# Nanobody design against a bacterial DUF4160 domain-containing protein

Target, a bacterial DUF4160 domain-containing protein: MPTVFQIGPYRFLFYASDGDEPIHIHVKREDNMAKFWIHPIRLAFNIGFSPHELRDIEKLIEENKTHVERKWNEFFGRC

Starting nanobody, numbered sequentially: QVQLVESGGGVVQAGGSLRLSCAASGSTDNIVVMAWYRQAPGNVRRLVAAISGSGRYTNYEDSVRGRFTISRDNAENTVSLQMNSLKPEDTAIYYCNVLLDDEGSDIGLDSWGQGTQVTVSS

All structures and binding effects described here are computed, and none is measured.

## Round 1: S54Y + S105N

Binder S54 in CDR2 grazes target D31, and S105 in CDR3 lies at the edge of target M1 and P2. The variant is a poorer predicted binder than the start, which remains the current lead. It has no reliable pose, so contacts cannot show which change is responsible.

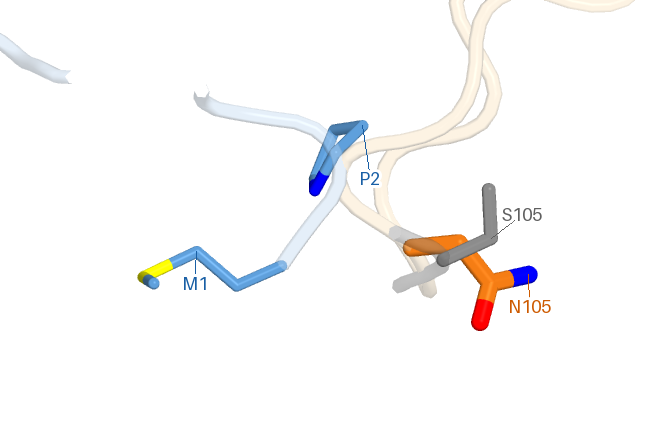
S105N overlaid on the earlier pose near target M1 and P2, with the old side chain gray, the new one orange and target residues blue. In every panel, a dashed line is a polar contact in that particular model; the text goes by what most predictions agree on, which may be fewer bonds.

## Round 2: Y57F + E103Q

Binder Y57 in CDR2 rests against target D31, I47 and G48, while E103 in CDR3 brushes target M1. Predicted affinity is essentially unchanged, and neither change is kept. F57 retains the same partners and Q103 has no stable contact, suggesting that the tyrosine hydroxyl and glutamate charge contribute little.

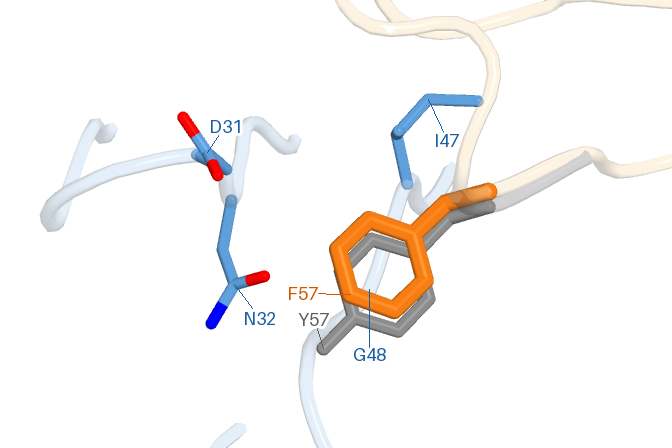
Y57F beside target D31, N32, I47 and G48.

## Round 3: D101K

Binder D101 in CDR3 forms salt bridges with target R11 and K28. With lysine here, predicted affinity decreases sharply, and the current lead stands. No dependable pose emerges, probably because a positive charge now faces two positive side chains.

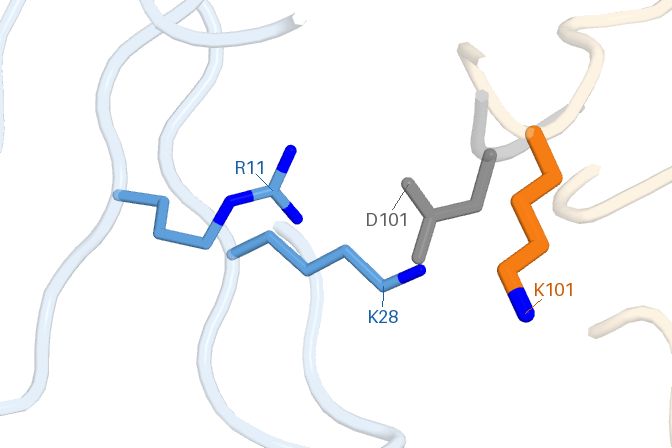
D101K with target R11 and K28.

## Round 4: L100Q

Binder L100 in CDR3 hydrogen-bonds through its backbone to target Y15. The variant is predicted to bind more tightly and becomes the current lead.

Q100 only skims target Y15, which now hydrogen-bonds to binder D101. Binder S52 replaces A50 against target I47, and binder D110 loses its hydrogen bonds to target S17. The benefit may come from the loop settling differently, since glutamine itself adds little contact.

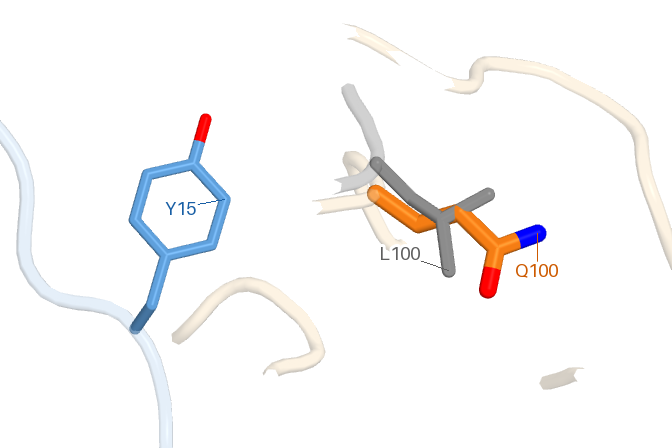
L100Q next to target Y15.

## Round 5: S52A + D101K

Binder S52 in CDR2 hydrogen-bonds to target D31 and touches I47. Binder D101 pairs with target R11 and K28 and also contacts P2 and Y15. The variant is far inferior to the current lead by the score and is dropped. Its pose is uncertain. The charge reversal could explain the loss, as in round 3, so S52A cannot be judged.

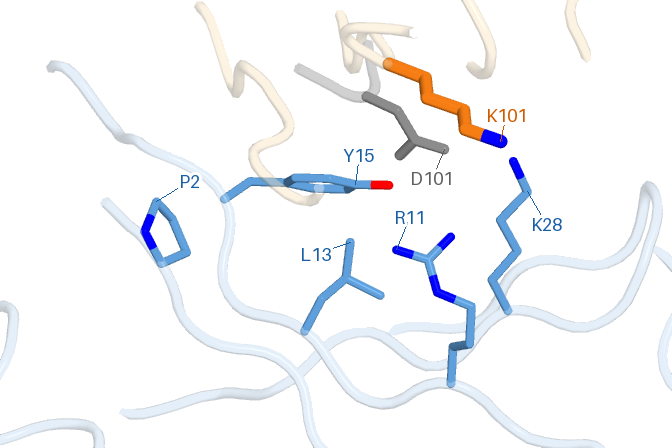
D101K among target P2, R11, Y15 and K28.

## Round 6: D101S

A small neutral residue replaces the aspartate that bridges target R11 and K28. The result is a much poorer predicted binder, so D101 stays.

S101 hydrogen-bonds to target R11 and touches K28, but the salt bridges are gone. Despite some new contacts, CDR3 also loses packing with target F75 and F76 and a backbone bond to A16. Together with D101K, this suggests that the site needs a negative charge and that polarity alone is insufficient.

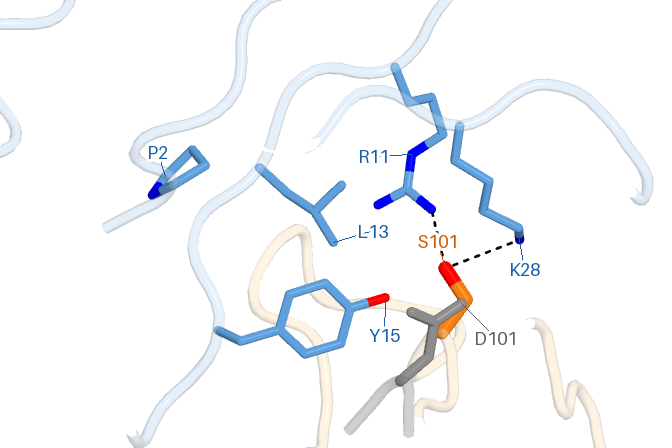
D101S among target P2, R11, Y15 and K28.

## Round 7: S52K

Lysine replaces the serine that hydrogen-bonds to target D31 and lies against I47. The variant is predicted to bind far more weakly and is set aside.

K52 bonds to the backbone of target D31 without forming a salt bridge. Binder S54 loses its bond to that aspartate, binder Y57 leaves target I47, and binder R46 approaches the like-charged target R42. The long side chain probably displaces its neighbours.

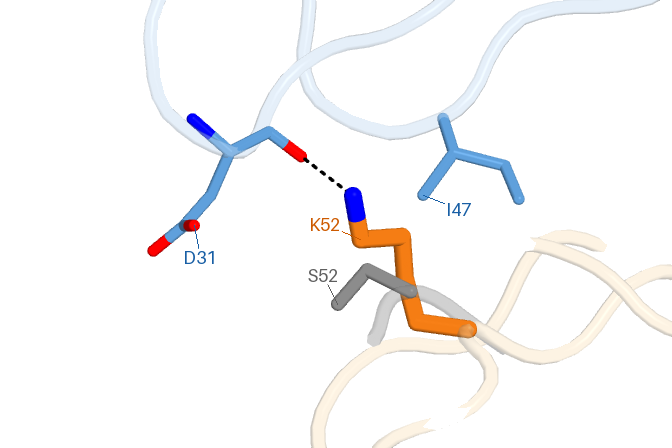
S52K with target D31 and I47.

## Round 8: Y57K

The ring of binder Y57 covers target D31, I47 and G48. With lysine, predicted affinity holds about level, and the current lead is retained. K57 still touches target I47 and adds a hydrogen bond to N32, which may offset the lost ring packing.

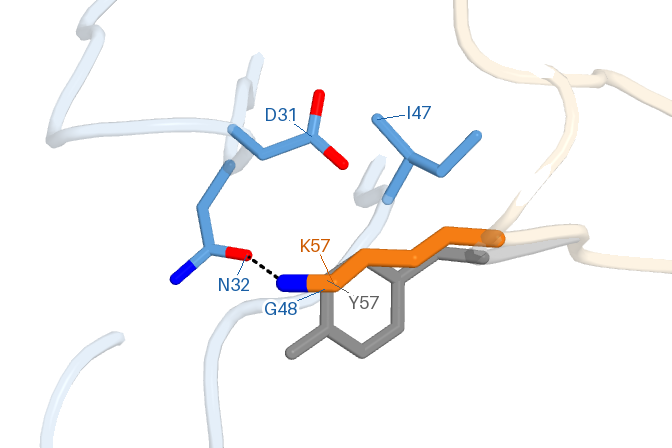
Y57K beside target D31, N32, I47 and G48.

## Round 9: S52Y + G53H

Binder S52 contacts target D31 and I47, while its neighbour G53 only just reaches that aspartate. Predicted affinity decreases greatly, and both changes are discarded.

Y52 touches the same target residues without the hydrogen bond, and H53 finds no lasting partner. Binder V32, V33 and S54 also lose contacts. Crowding is plausible, though either change could cause it.

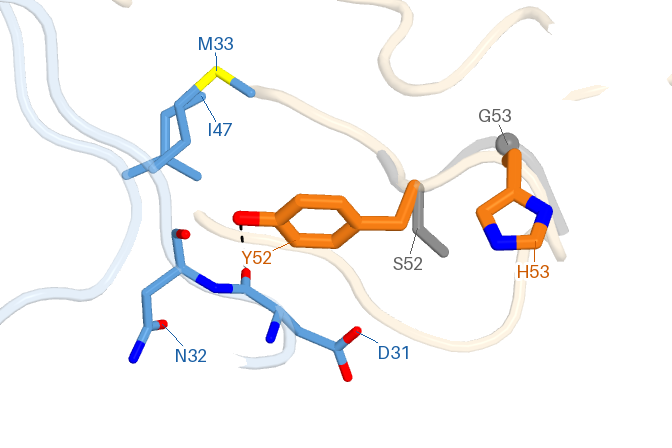
S52Y + G53H near target D31, M33 and I47, with the old binder overlaid on the new pose.

## Round 10: S52R + S54A

Both binder serines hydrogen-bond to target D31. Replacing them gives a design that is far inferior by the score and is not kept.

R52 bonds to target N32 and the D31 backbone, while A54 makes no consistent contact. Arginine's new bonds apparently cannot replace those of the two compact serines, although the changes are not separated here.

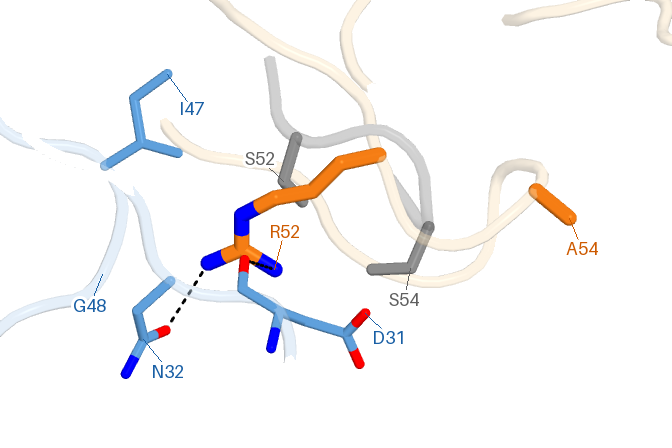
S52R + S54A with target D31, N32, I47 and G48.

## Round 11: D106E

Binder D106 in CDR3 leans on target F75. Lengthening it leaves predicted affinity about the same, so aspartate stays. E106 meets the same ring, suggesting that the extra methylene fits but adds nothing useful.

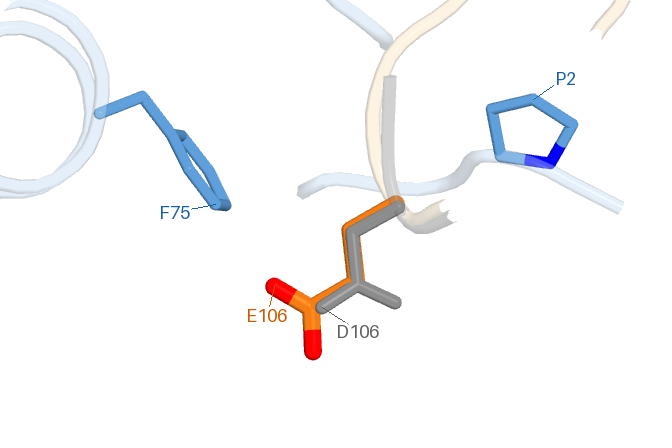
D106E near target P2 and F75.

## Round 12: E103V + D106I

Two acidic binder residues become hydrophobic: E103, which grazes target M1, and D106, which touches target F75. The variant is predicted to bind more weakly, and the current lead stands.

V103 brushes target R11. I106 nestles among target P2, F5, F14 and F75 and forms a backbone bond with F14. However, hydrogen bonds from binder D101 to target Y15 and from binder G108 to target A16 disappear, which may outweigh the added packing.

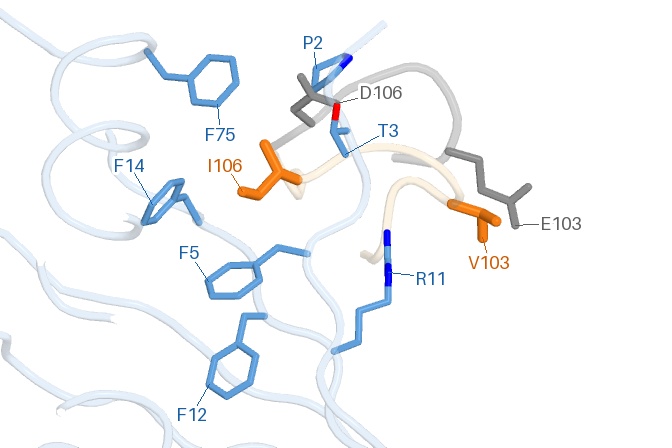
E103V + D106I near target P2, F5, R11, F14 and F75, with the old binder overlaid on the new pose.

## Round 13: A50L + Y57K

In CDR2, binder A50 scarcely reaches target I47, while Y57 lies over target D31, I47 and G48. Predicted affinity increases, and this design becomes the current lead.

L50 sits against target F45 and I47, and K57 hydrogen-bonds to target N32. Elsewhere, binder V32 moves from target K28 to Y15, and binder D106 gains a backbone bond with target T3. Since Y57K alone is neutral, leucine filling a hydrophobic gap is the likelier cause, although the two changes may cooperate.

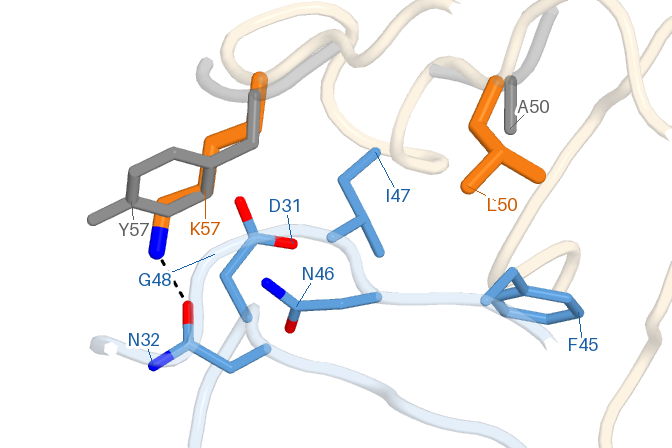
A50L + Y57K with target D31, N32, F45 and I47.

## Round 14: N59Y + Q100F

Binder N59 in CDR2 hydrogen-bonds to the backbone of target N46, and binder Q100 lightly touches target Y15. The variant is a far poorer predicted binder and is rejected.

Y59 trades the hydrogen bond for contact with target F45, while F100 remains marginal to the interface. Either the lost bond or the return of a hydrophobic residue to position 100 could be costly.

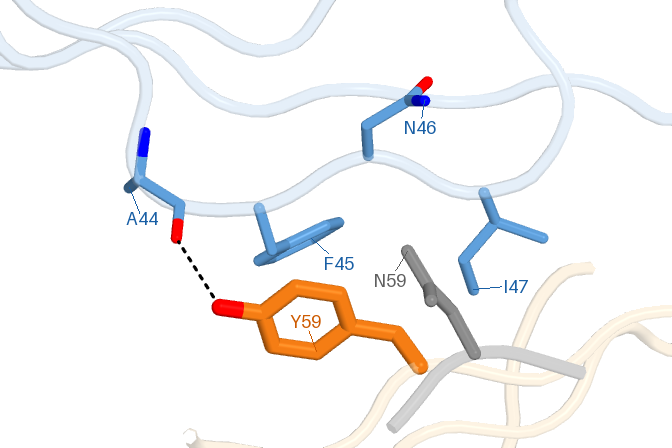
N59Y beside target A44, F45, N46 and I47.

## Round 15: V33P + S52T

Binder V33 in CDR1 rests on target M33, and in the current lead S52 only grazes target D31 and I47. Predicted affinity decreases steeply, so neither change is carried forward. There is no trustworthy pose to explain this. Proline might distort CDR1, or threonine's branch might crowd CDR2.

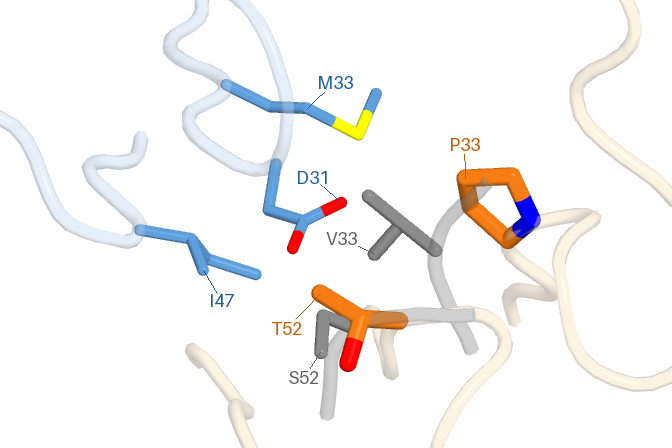
V33P + S52T with target D31, M33 and I47.

## Round 16: V33L + D110E

Binder V33 touches target M33. Binder D110 in CDR3 contacts target Y15 and S17, shares a backbone bond with A16, and lies near the like-charged E21. The variant is superior by the score and becomes the current lead.

L33 spans target M33, F45 and I47. E110 keeps only the backbone bond and is no longer close to target E21. Broader hydrophobic contact and reduced repulsion may both help, but neither change is tested alone.

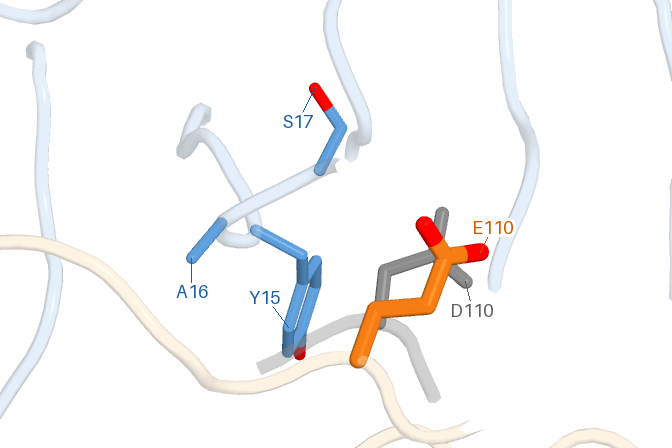
D110E near target Y15, A16 and S17.

## Round 17: L33Y + S105H

Binder L33 covers target M33, F45 and I47, while binder S105 skims target M1 and P2. The variant is predicted to bind much more weakly, leaving the current lead in place.

Y33 gains a hydrogen bond to the target M33 backbone but loses target F45, and H105 stays peripheral. The likelier explanation is that a rigid, polar-tipped ring fits this patch less well than leucine, though S105H may contribute.

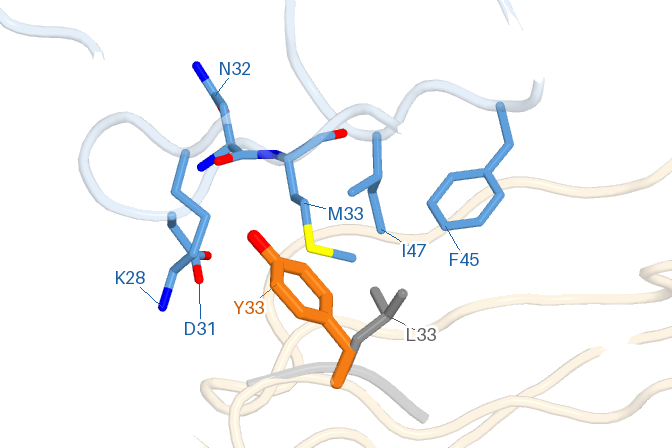
L33Y among target K28, D31, M33, F45 and I47.

## The resulting design: V33L + A50L + Y57K + L100Q + D110E

The best design overall comes from round 16. It is a far better predicted binder than the start, and its interface is modelled with confidence.

Final sequence: QVQLVESGGGVVQAGGSLRLSCAASGSTDNIVLMAWYRQAPGNVRRLVALISGSGRKTNYEDSVRGRFTISRDNAENTVSLQMNSLKPEDTAIYYCNVLQDDEGSDIGLESWGQGTQVTVSS

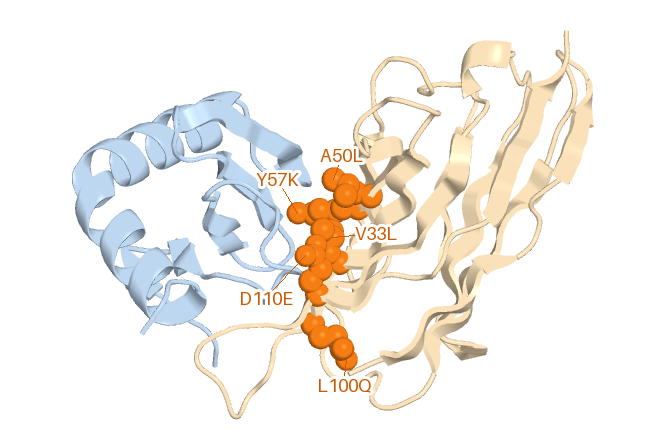
The final complex, with the target pale blue, the binder pale orange and side chains that differ from the start as orange spheres.

## What this target wants from a binder

The predictions most clearly favor a negative charge at binder position 101, where aspartate pairs with target R11 and K28. Nearby, binder I107 lies against target F14, Y15, F75 and F76, although no change tests it. The backbones of binder residues 106, 108 and 110 bond to target T3, F14 and A16. Glutamine is preferred to leucine at binder position 100, and glutamate is accepted at 106 and 110.

On the hydrophobic patch formed by target M33, F45 and I47, the favored designs carry leucines at binder positions 33 and 50, each introduced alongside another change. They keep small hydrogen-bonding serines at 52 and 54 for target D31, and asparagine at 59 for the target N46 backbone. Binder position 57 tolerates tyrosine, phenylalanine or lysine.

The predictions argue against neutralizing or reversing binder D101 and against long or bulky residues at 52. On the weaker evidence of paired changes, they also disfavor proline or tyrosine at 33, aromatics at 59 and 100 together, and extra CDR3 packing that comes at the cost of existing hydrogen bonds.